# Fitting a helical minibinder to a bAvd-like domain-containing protein

A surface that mixes hydrocarbon with charge poses a chemical problem: a binder must cover the nonpolar side chains without stranding their charged neighbors away from water. The helical site considered here, on a bAvd-like domain-containing protein from the Patescibacteria group, is such a surface.

Target sequence: MEKEKPNKDSFQETPIIYHLSMLYENARQAIRSFPKHERYSLGEKIERLILESIELAVSANIATKYERENYLIRLGAKIDVLKIIFRLALGAKFIEFSKYLGTEKQLLELGKMTGGWLRFCRAHS

Starting minibinder, 65 residues: SIEELLKELKEIVEIDIEENPEKAEETVRTLGSILLEIAKAKGPKAVKLVKKRLKALMKEVKKAK

Co-folded model of the target and the binder:
């Protein structure tokens, strides 16, 4: 049964979910270049973190105002962990510099979008 | 290409200036150093370009403080 959405004051979350999807595809491409052992360890960690981030973004979208802040804080934390992991991959030379820069830009933009949504949520709570 | 890498680095640094200005200087130093090593493999023309652009970018970072 379809329920009518109660209001239209939610922050626009579509860019976050779209950008997480793009990050997932780009990250999988980067992981193909990892040494085989690292694909099964660090690579799988990266993939899992991104999928979990998508789940959190979707959950934040459908959440009540009461619940949304918690989802956004958790999403921000996973984005921060991903930044650290990709920097480690760069230092270990698992990822090419140009690919790292593209990925880092995506993660920084995601951090900005998540932080903006969190600030909006807090200002309207 | 070196130009494209410089463009990407500048965009990253601009976000750092906006979101975490203390980090921006470290970003230029660390990622710029890697870019300079790549430029050395490409030849002296690339090195000259990268050094000029990194100096300008560092000046921008320090001005934003």
């Amino acid at each position: 049964m379809e329920k009518e959405k109660p209001n239209k004051d939610s922050f626009q979350e579509t860019p976050i979910i779209y950008h997480l999807s793009m990050l997932y595809e780009n990250a999988r491409q980067a992981i193909r270049s990892f040494p085989k052992h690292e694909r099964y360890s660090l690579g799988e960690k990266i993939e899992r973190l991104i999928l979990e981030s998508i789940e959190l973004a979707v959950s934040a979208n459908i959440a009540t105002k009461y619940e949304r802040e918690n989802y956004l804080i958790r999403l921000g934390a996973k984005i921060d962990v991903l930044k650290i992991i990709f920097r480690l991959a760069l230092g270990a030379k698992f990822i090419e510099f140009s690919k790292y820069l593209g990925t880092e830009k995506q993660l920084l933009e995601l951090g900005k979008m998540t932080g903006g949504w969190l600030r909006f949520c807090r200002a309207h709570s | 290409s070196i130009e494209e890498l410089l463009k990407e680095l500048k965009e990253i640094v601009e976000i750092d200036i906006e979101e975490n200005p203390e980090k921006a200087e470290e970003t230029v130093r660390t990622l710029g150093s890697i870019l300079l090593e790549i430029a050395k493999a490409k030849g002296p023309k690339a090195v000259k370009l990268v050094k000029k652009r990194l100096k300008a970018l560092m000046k921008e970072v320090k001005k934003a403080k």

Helix 1 of the binder runs along the target from Phe97, past Leu101, Lys105 and Leu108, to Lys112. Helix 2 covers target Leu90, Phe97 and Tyr100, and its Lys23 pairs with target Glu104. All structures and binding outcomes described here are computed, and none has been measured. Each design is made from, and compared with, the best one so far, called the parent sequence.

## Helix 1 near target Leu108 and Lys112

Applied to the starting binder, Ile15 to Leu is predicted to benefit binding. Isoleucine rests against target Leu108, and leucine keeps that contact while also reaching target Glu109. Moving the branch one carbon away from the backbone may improve the fit, and leucine generally suits a helix better. Leu15 enters the parent sequence.

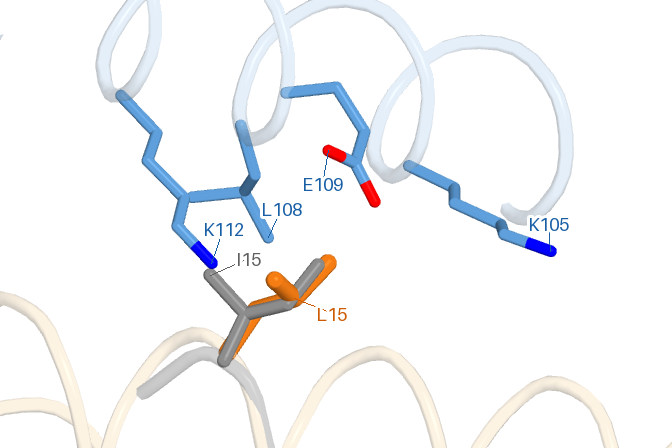
Binder Ile15 to Leu, with the old side chain in gray, the new one in orange, and target Lys105, Leu108, Glu109 and Lys112 in blue. Each close-up shows one of several predicted models, with close polar atoms joined by dashes; the description keeps to bonds found in a majority of the models.

If the binder is given Glu19 to Trp, it is expected to bind less well. Glutamate lies against target Lys112, whereas tryptophan touches both Lys112 and Arg119. The wider contact probably fails to repay the loss of a negative charge beside these basic residues. Glu19 stays.

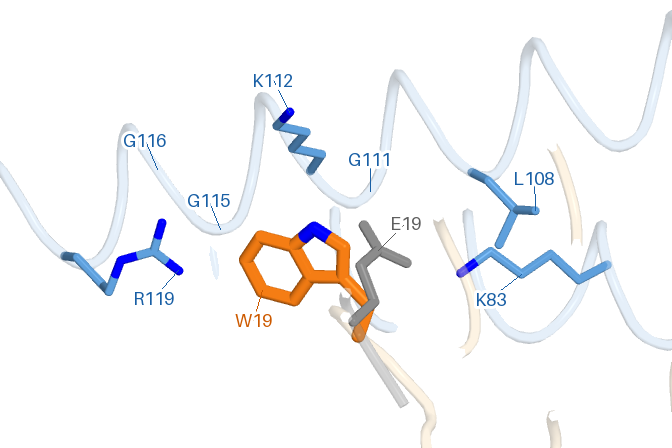
Binder Glu19 to Trp, with target residues including Leu108, Lys112 and Arg119.

## The middle of the interface

Calculations indicate that Glu8 to Gln, together with Thr30 to Ser, greatly favors complex formation. Binder Gln8 retains the glutamate's contact with target Leu101 and adds hydrogen bonds to the backbone and side chain of target Ser98. An amide can donate hydrogen bonds as well as accept them, which a carboxylate cannot. Meanwhile, binder Thr30 gives up a hydrogen bond to target Arg87, which serine only grazes. The glutamine is the more obvious explanation, but the pairing leaves the credit unassigned. Both replacements are carried forward.

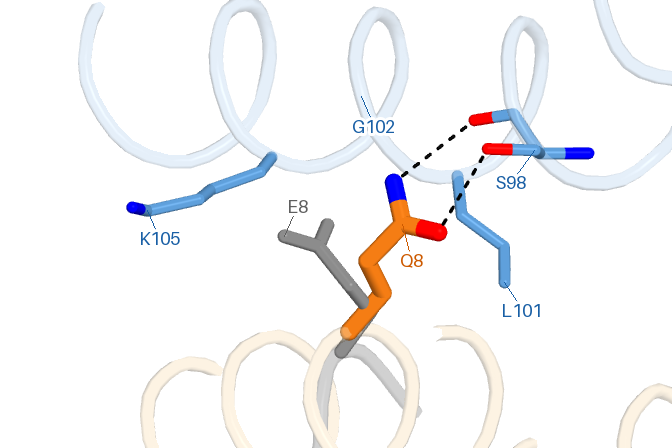
Binder Glu8 to Gln, with target Ser98, Leu101, Gly102 and Lys105.

With Ile12 to Val, predicted binding is enhanced. Isoleucine contacts target Leu101, Glu104, Lys105 and Leu108; valine, a carbon smaller, keeps all but Leu108. Binder Gln8 now also nestles against target Ser98, suggesting that the smaller side chain lets helix 1 settle more comfortably. Val12 joins the parent sequence.

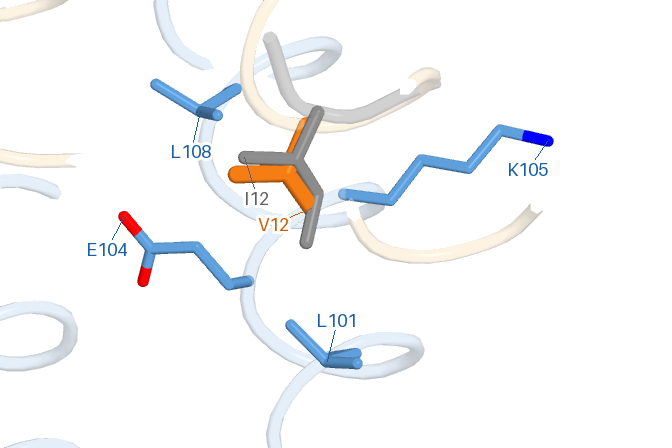
Binder Ile12 to Val, with target Leu101, Glu104, Lys105 and Leu108.

## Helix 2 and outlying positions

For the design combining Ser33 to Gly and Lys52 to Arg, we expect binding on par with the parent sequence. These binder positions, in helices 2 and 3 respectively, make no lasting contact with the target before or after replacement, which plausibly explains the indifference. Neither replacement is kept.

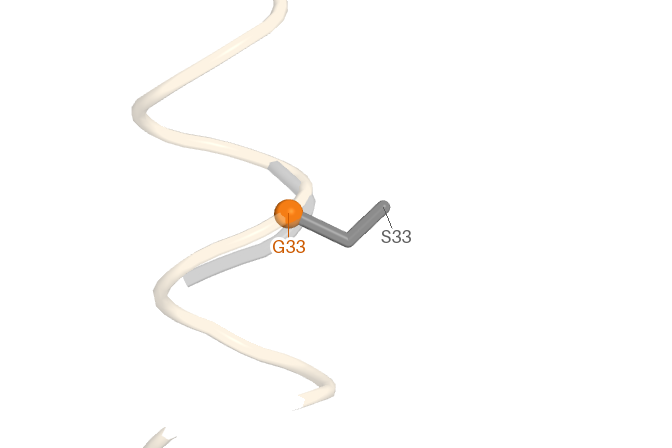
Binder Ser33 to Gly, with no target residue near enough to be drawn.

Glu19 to Asp with Leu31 to Ile gives a design predicted to bind far worse. In the parent sequence, binder Glu19 meets target Lys112, and binder Leu31 lies against target Phe97 and Tyr100. The new design cannot be placed reliably, so its contacts are unknown. Shortening the acid, or bringing a branch closer to the backbone beside the aromatic rings, could each be responsible. Both replacements are dropped.

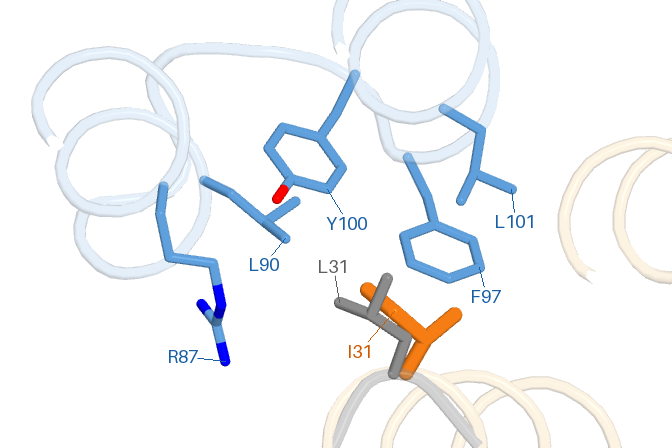
Binder Leu31 to Ile, overlaid on the earlier pose, with target residues including Leu90, Phe97 and Tyr100.

Applied together, Ser1 to Gly and Leu35 to Ile are predicted to be highly detrimental to binding. The binder adopts a different pose. Its Leu35 had touched target Phe97, but Ile35 finds no steady partner, while the previously free position 1 just brushes target Leu88. Altered branching beside Phe97 is a plausible cause, although its effect cannot be separated from that of the glycine. The parent sequence is unchanged.

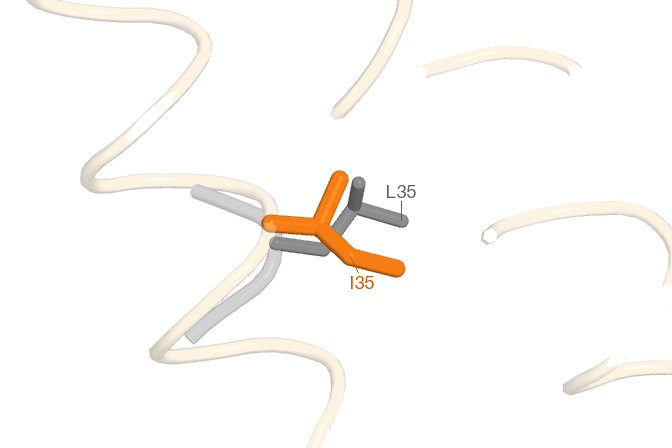
Binder Leu35 to Ile, with the old binder overlaid on the new pose and no target residue near enough to be drawn.

## The two ends of helix 1

Given Leu5 to Glu, the binder is expected to bind about as well as before. Glutamate contacts target Phe97 and Ser98 just as leucine does. Its methylene groups may supply the packing while its charged tip remains in water. Leu5 is retained.

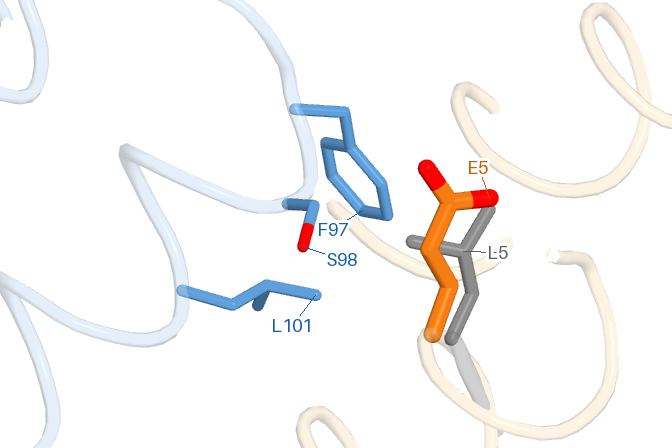
Binder Leu5 to Glu, with target Phe97, Ser98 and Leu101.

Calculations indicate that Glu18 to Asp is roughly neutral toward complex formation. The shorter acid loses its salt bridge to target Lys112, but binder Glu19 takes over that pairing, and binder Leu15 gains both packing and a backbone hydrogen bond with the same lysine. The bridge from binder Lys23 to target Glu104 disappears. Gains and losses appear to cancel, and Glu18 stays.

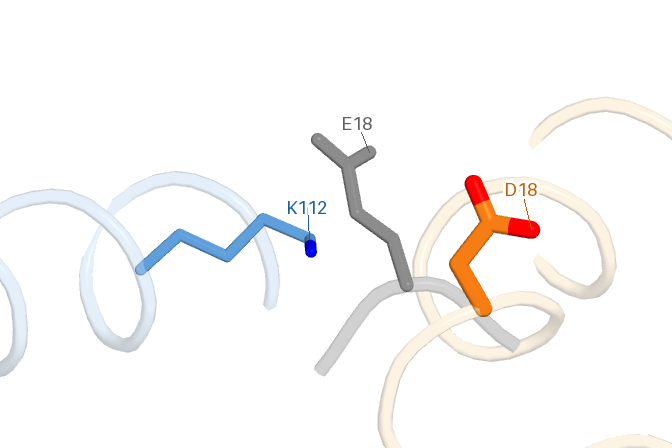
Binder Glu18 to Asp, with target Lys112.

With Leu5 to Phe, predicted binding is sharply diminished. Leucine fits against target Phe97 and Ser98, but the phenylalanine design yields no dependable model of the complex. Since flexible glutamate is tolerated here, the likely difficulty is the bulk and rigidity of the ring. An aromatic residue on the target does not guarantee room for an aromatic partner. The replacement is discarded.

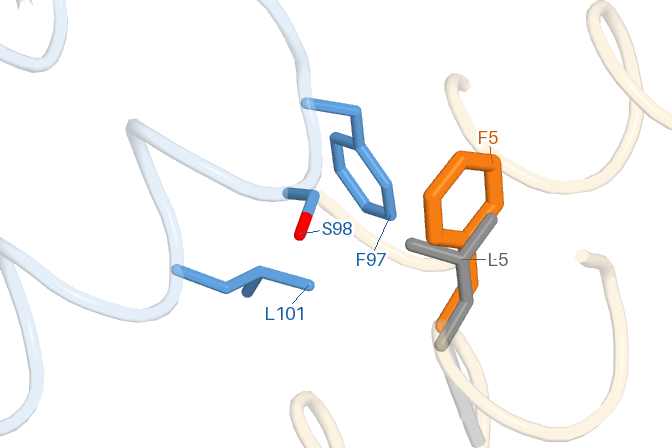
Binder Leu5 to Phe, with target Phe97, Ser98 and Leu101.

## Helix 1 opposite target Ser98 and Lys105

For Glu11 to Arg, we expect much weaker binding than with the parent sequence. Binder Glu11 lies along target Lys105 and forms a salt bridge with it. Arginine would exchange that attraction for repulsion, although this is an inference, because the design has no well-defined position on the target. Glu11 is kept.

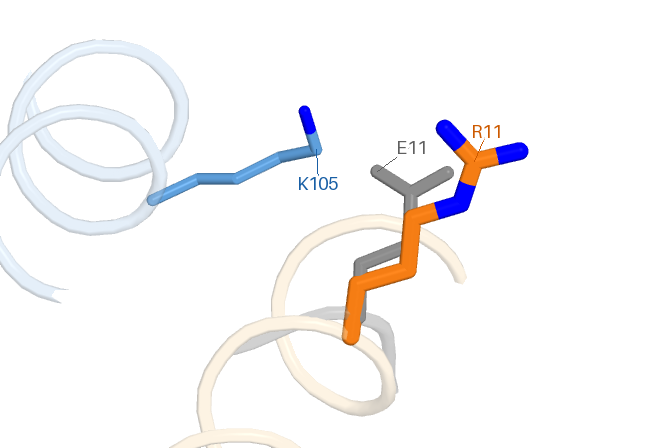
Binder Glu11 to Arg, with target Lys105.

Gln8 to Ala with Asp16 to Gln gives a design computed to bind far worse. Binder Gln8 hydrogen-bonds to target Ser98 and touches both Ser98 and Leu101, whereas binder Asp16 only skims target Leu108. Alanine cannot reproduce the amide's hydrogen bonds, making it the likelier culprit, but no trustworthy complex emerges and Gln16 may contribute. Neither replacement is adopted.

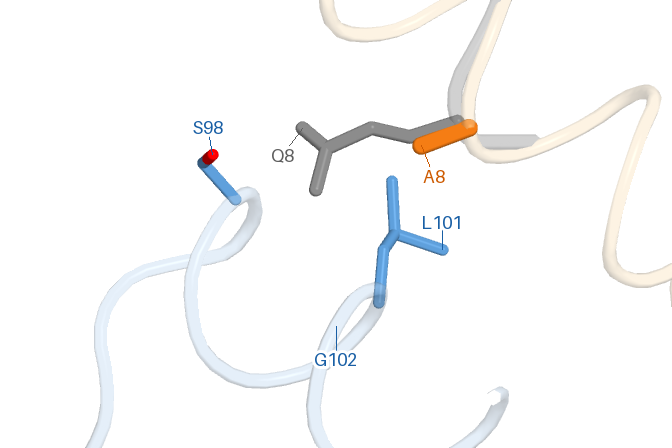
Binder Gln8 to Ala, overlaid on the earlier pose, with target Ser98, Leu101 and Gly102.

## The patch around target Leu90 and Phe97

Applied together, Glu11 to Asp and Ile34 to Val are predicted to be detrimental to binding. Binder Asp11 preserves the packing and salt bridge with target Lys105. On helix 2, Val34 still touches target Phe97 but loses the isoleucine's contact with Leu90, while binder Leu9 gains a contact with target Leu101. Poorer coverage of the nonpolar patch may explain the decline, though the shorter acid could also carry a cost. The parent sequence stands.

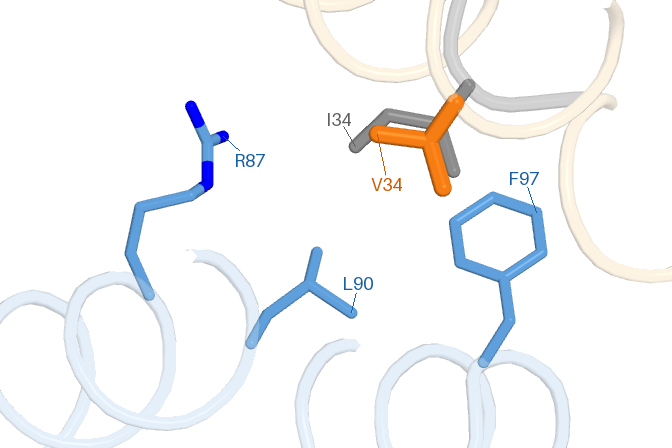
Binder Ile34 to Val, with target Arg87, Leu90 and Phe97.

If the binder is given Ile38 to Val, it is expected to bind less well. Isoleucine reaches target Phe97, whereas valine has no persistent contact with the target. The same shortening helps at binder position 12, where most contacts survive; here the extra carbon seems necessary to span the gap. Ile38 remains.

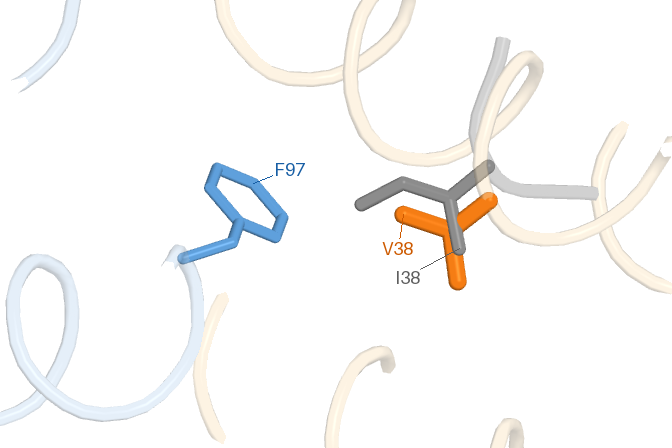
Binder Ile38 to Val, with target Phe97.

## Facing the target's lysines

Calculations indicate that Glu18 to Met with Glu19 to His strongly disfavors complex formation. In the parent sequence, Glu18 forms a salt bridge with target Lys112 and Glu19 rests against it. The new design has no reliable bound arrangement. Unlike Glu18 to Asp, it leaves neither position acidic, which may deprive the lysine of a partner, although the individual effects are unresolved. Both glutamates are retained.

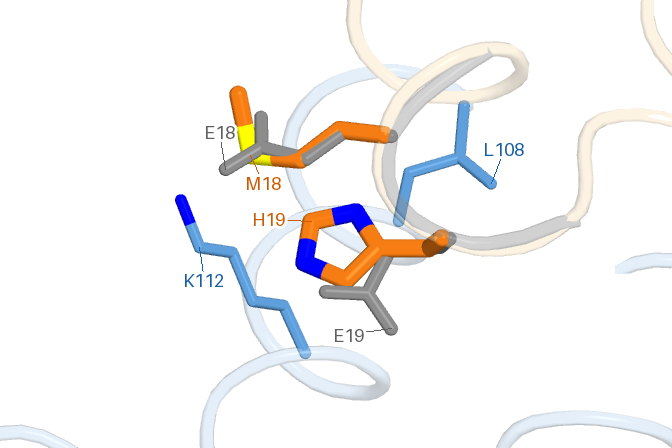
Binder Glu18 to Met and Glu19 to His, overlaid on the earlier pose, with target Leu108 and Lys112.

With Glu11 to Leu, predicted binding is greatly diminished. Leucine could in principle lie along the hydrocarbon stem of target Lys105, but it cannot replace the glutamate's salt bridge, and the binder's placement becomes uncertain. Because leucine adds no positive charge, losing the acid appears costly even without repulsion. The replacement is set aside.

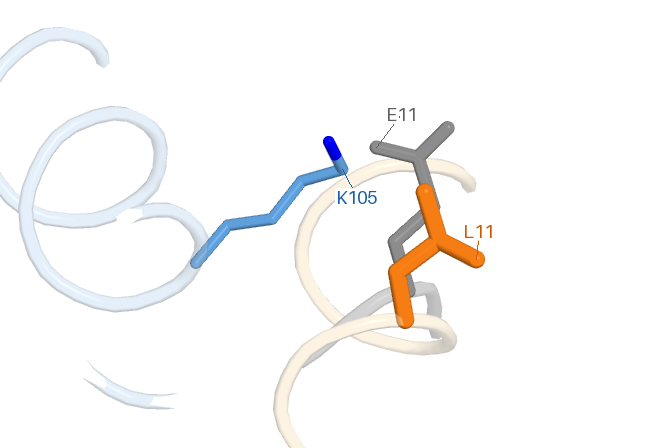
Binder Glu11 to Leu, with target Lys105.

For Glu11 to Trp, we expect binding far weaker than that of the parent sequence. Tryptophan does lie against target Lys105, but the salt bridge is gone, and binder Gln8 loses its packing against target Ser98. As with arginine and leucine, the missing negative charge is the simplest explanation. Glu11 stays.

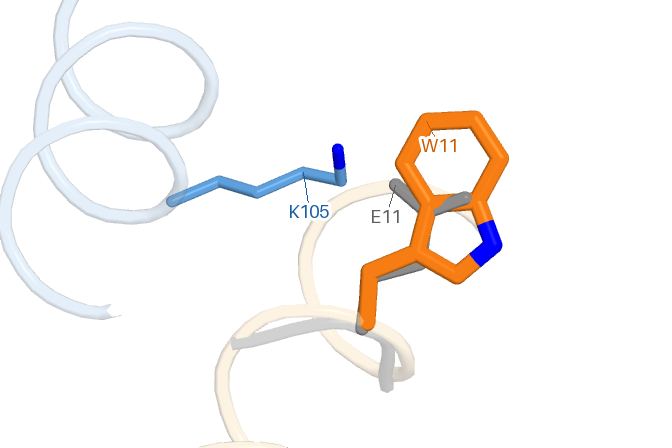
Binder Glu11 to Trp, with target Lys105.

## The interface as a whole

The best design carries Glu8 to Gln, Ile12 to Val, Ile15 to Leu and Thr30 to Ser. It is predicted to bind far better than the starting binder, and its interface is modeled with confidence.

Final sequence: SIEELLKQLKEVVELDIEENPEKAEETVRSLGSILLEIAKAKGPKAVKLVKKRLKALMKEVKKAK

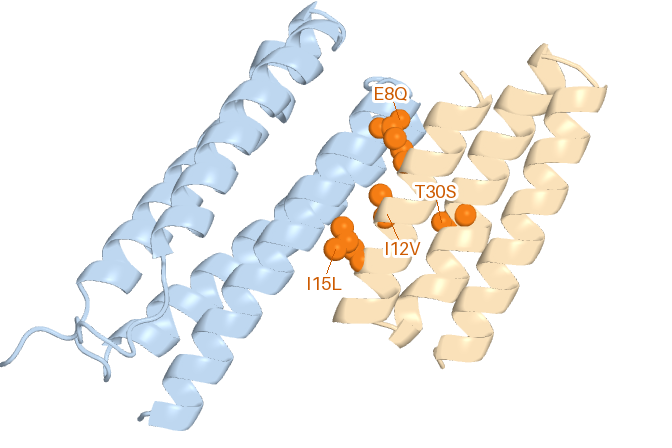
The whole final complex, with the target in pale blue, the binder in pale orange and the side chains that differ from the start as orange spheres.

Along binder helix 1, the predictions favor an acid at position 11 for target Lys105 and acidic character at positions 18 and 19 for target Lys112. They favor compact valine at 12 and leucine at 15, along with glutamine at 8 to hydrogen-bond with target Ser98, although position 8 is only ever changed alongside another. Position 5 accepts leucine or glutamate.

On helix 2, the predictions favor aliphatic side chains that reach the patch around target Phe97. The evidence is direct for binder Ile38 and comes from paired replacements for Leu31, Ile34 and Leu35. They argue against removing the acids that face the lysines, placing bulky rings at binder positions 5, 11 or 19, and shortening or rebranching the helix 2 side chains that cover this nonpolar patch.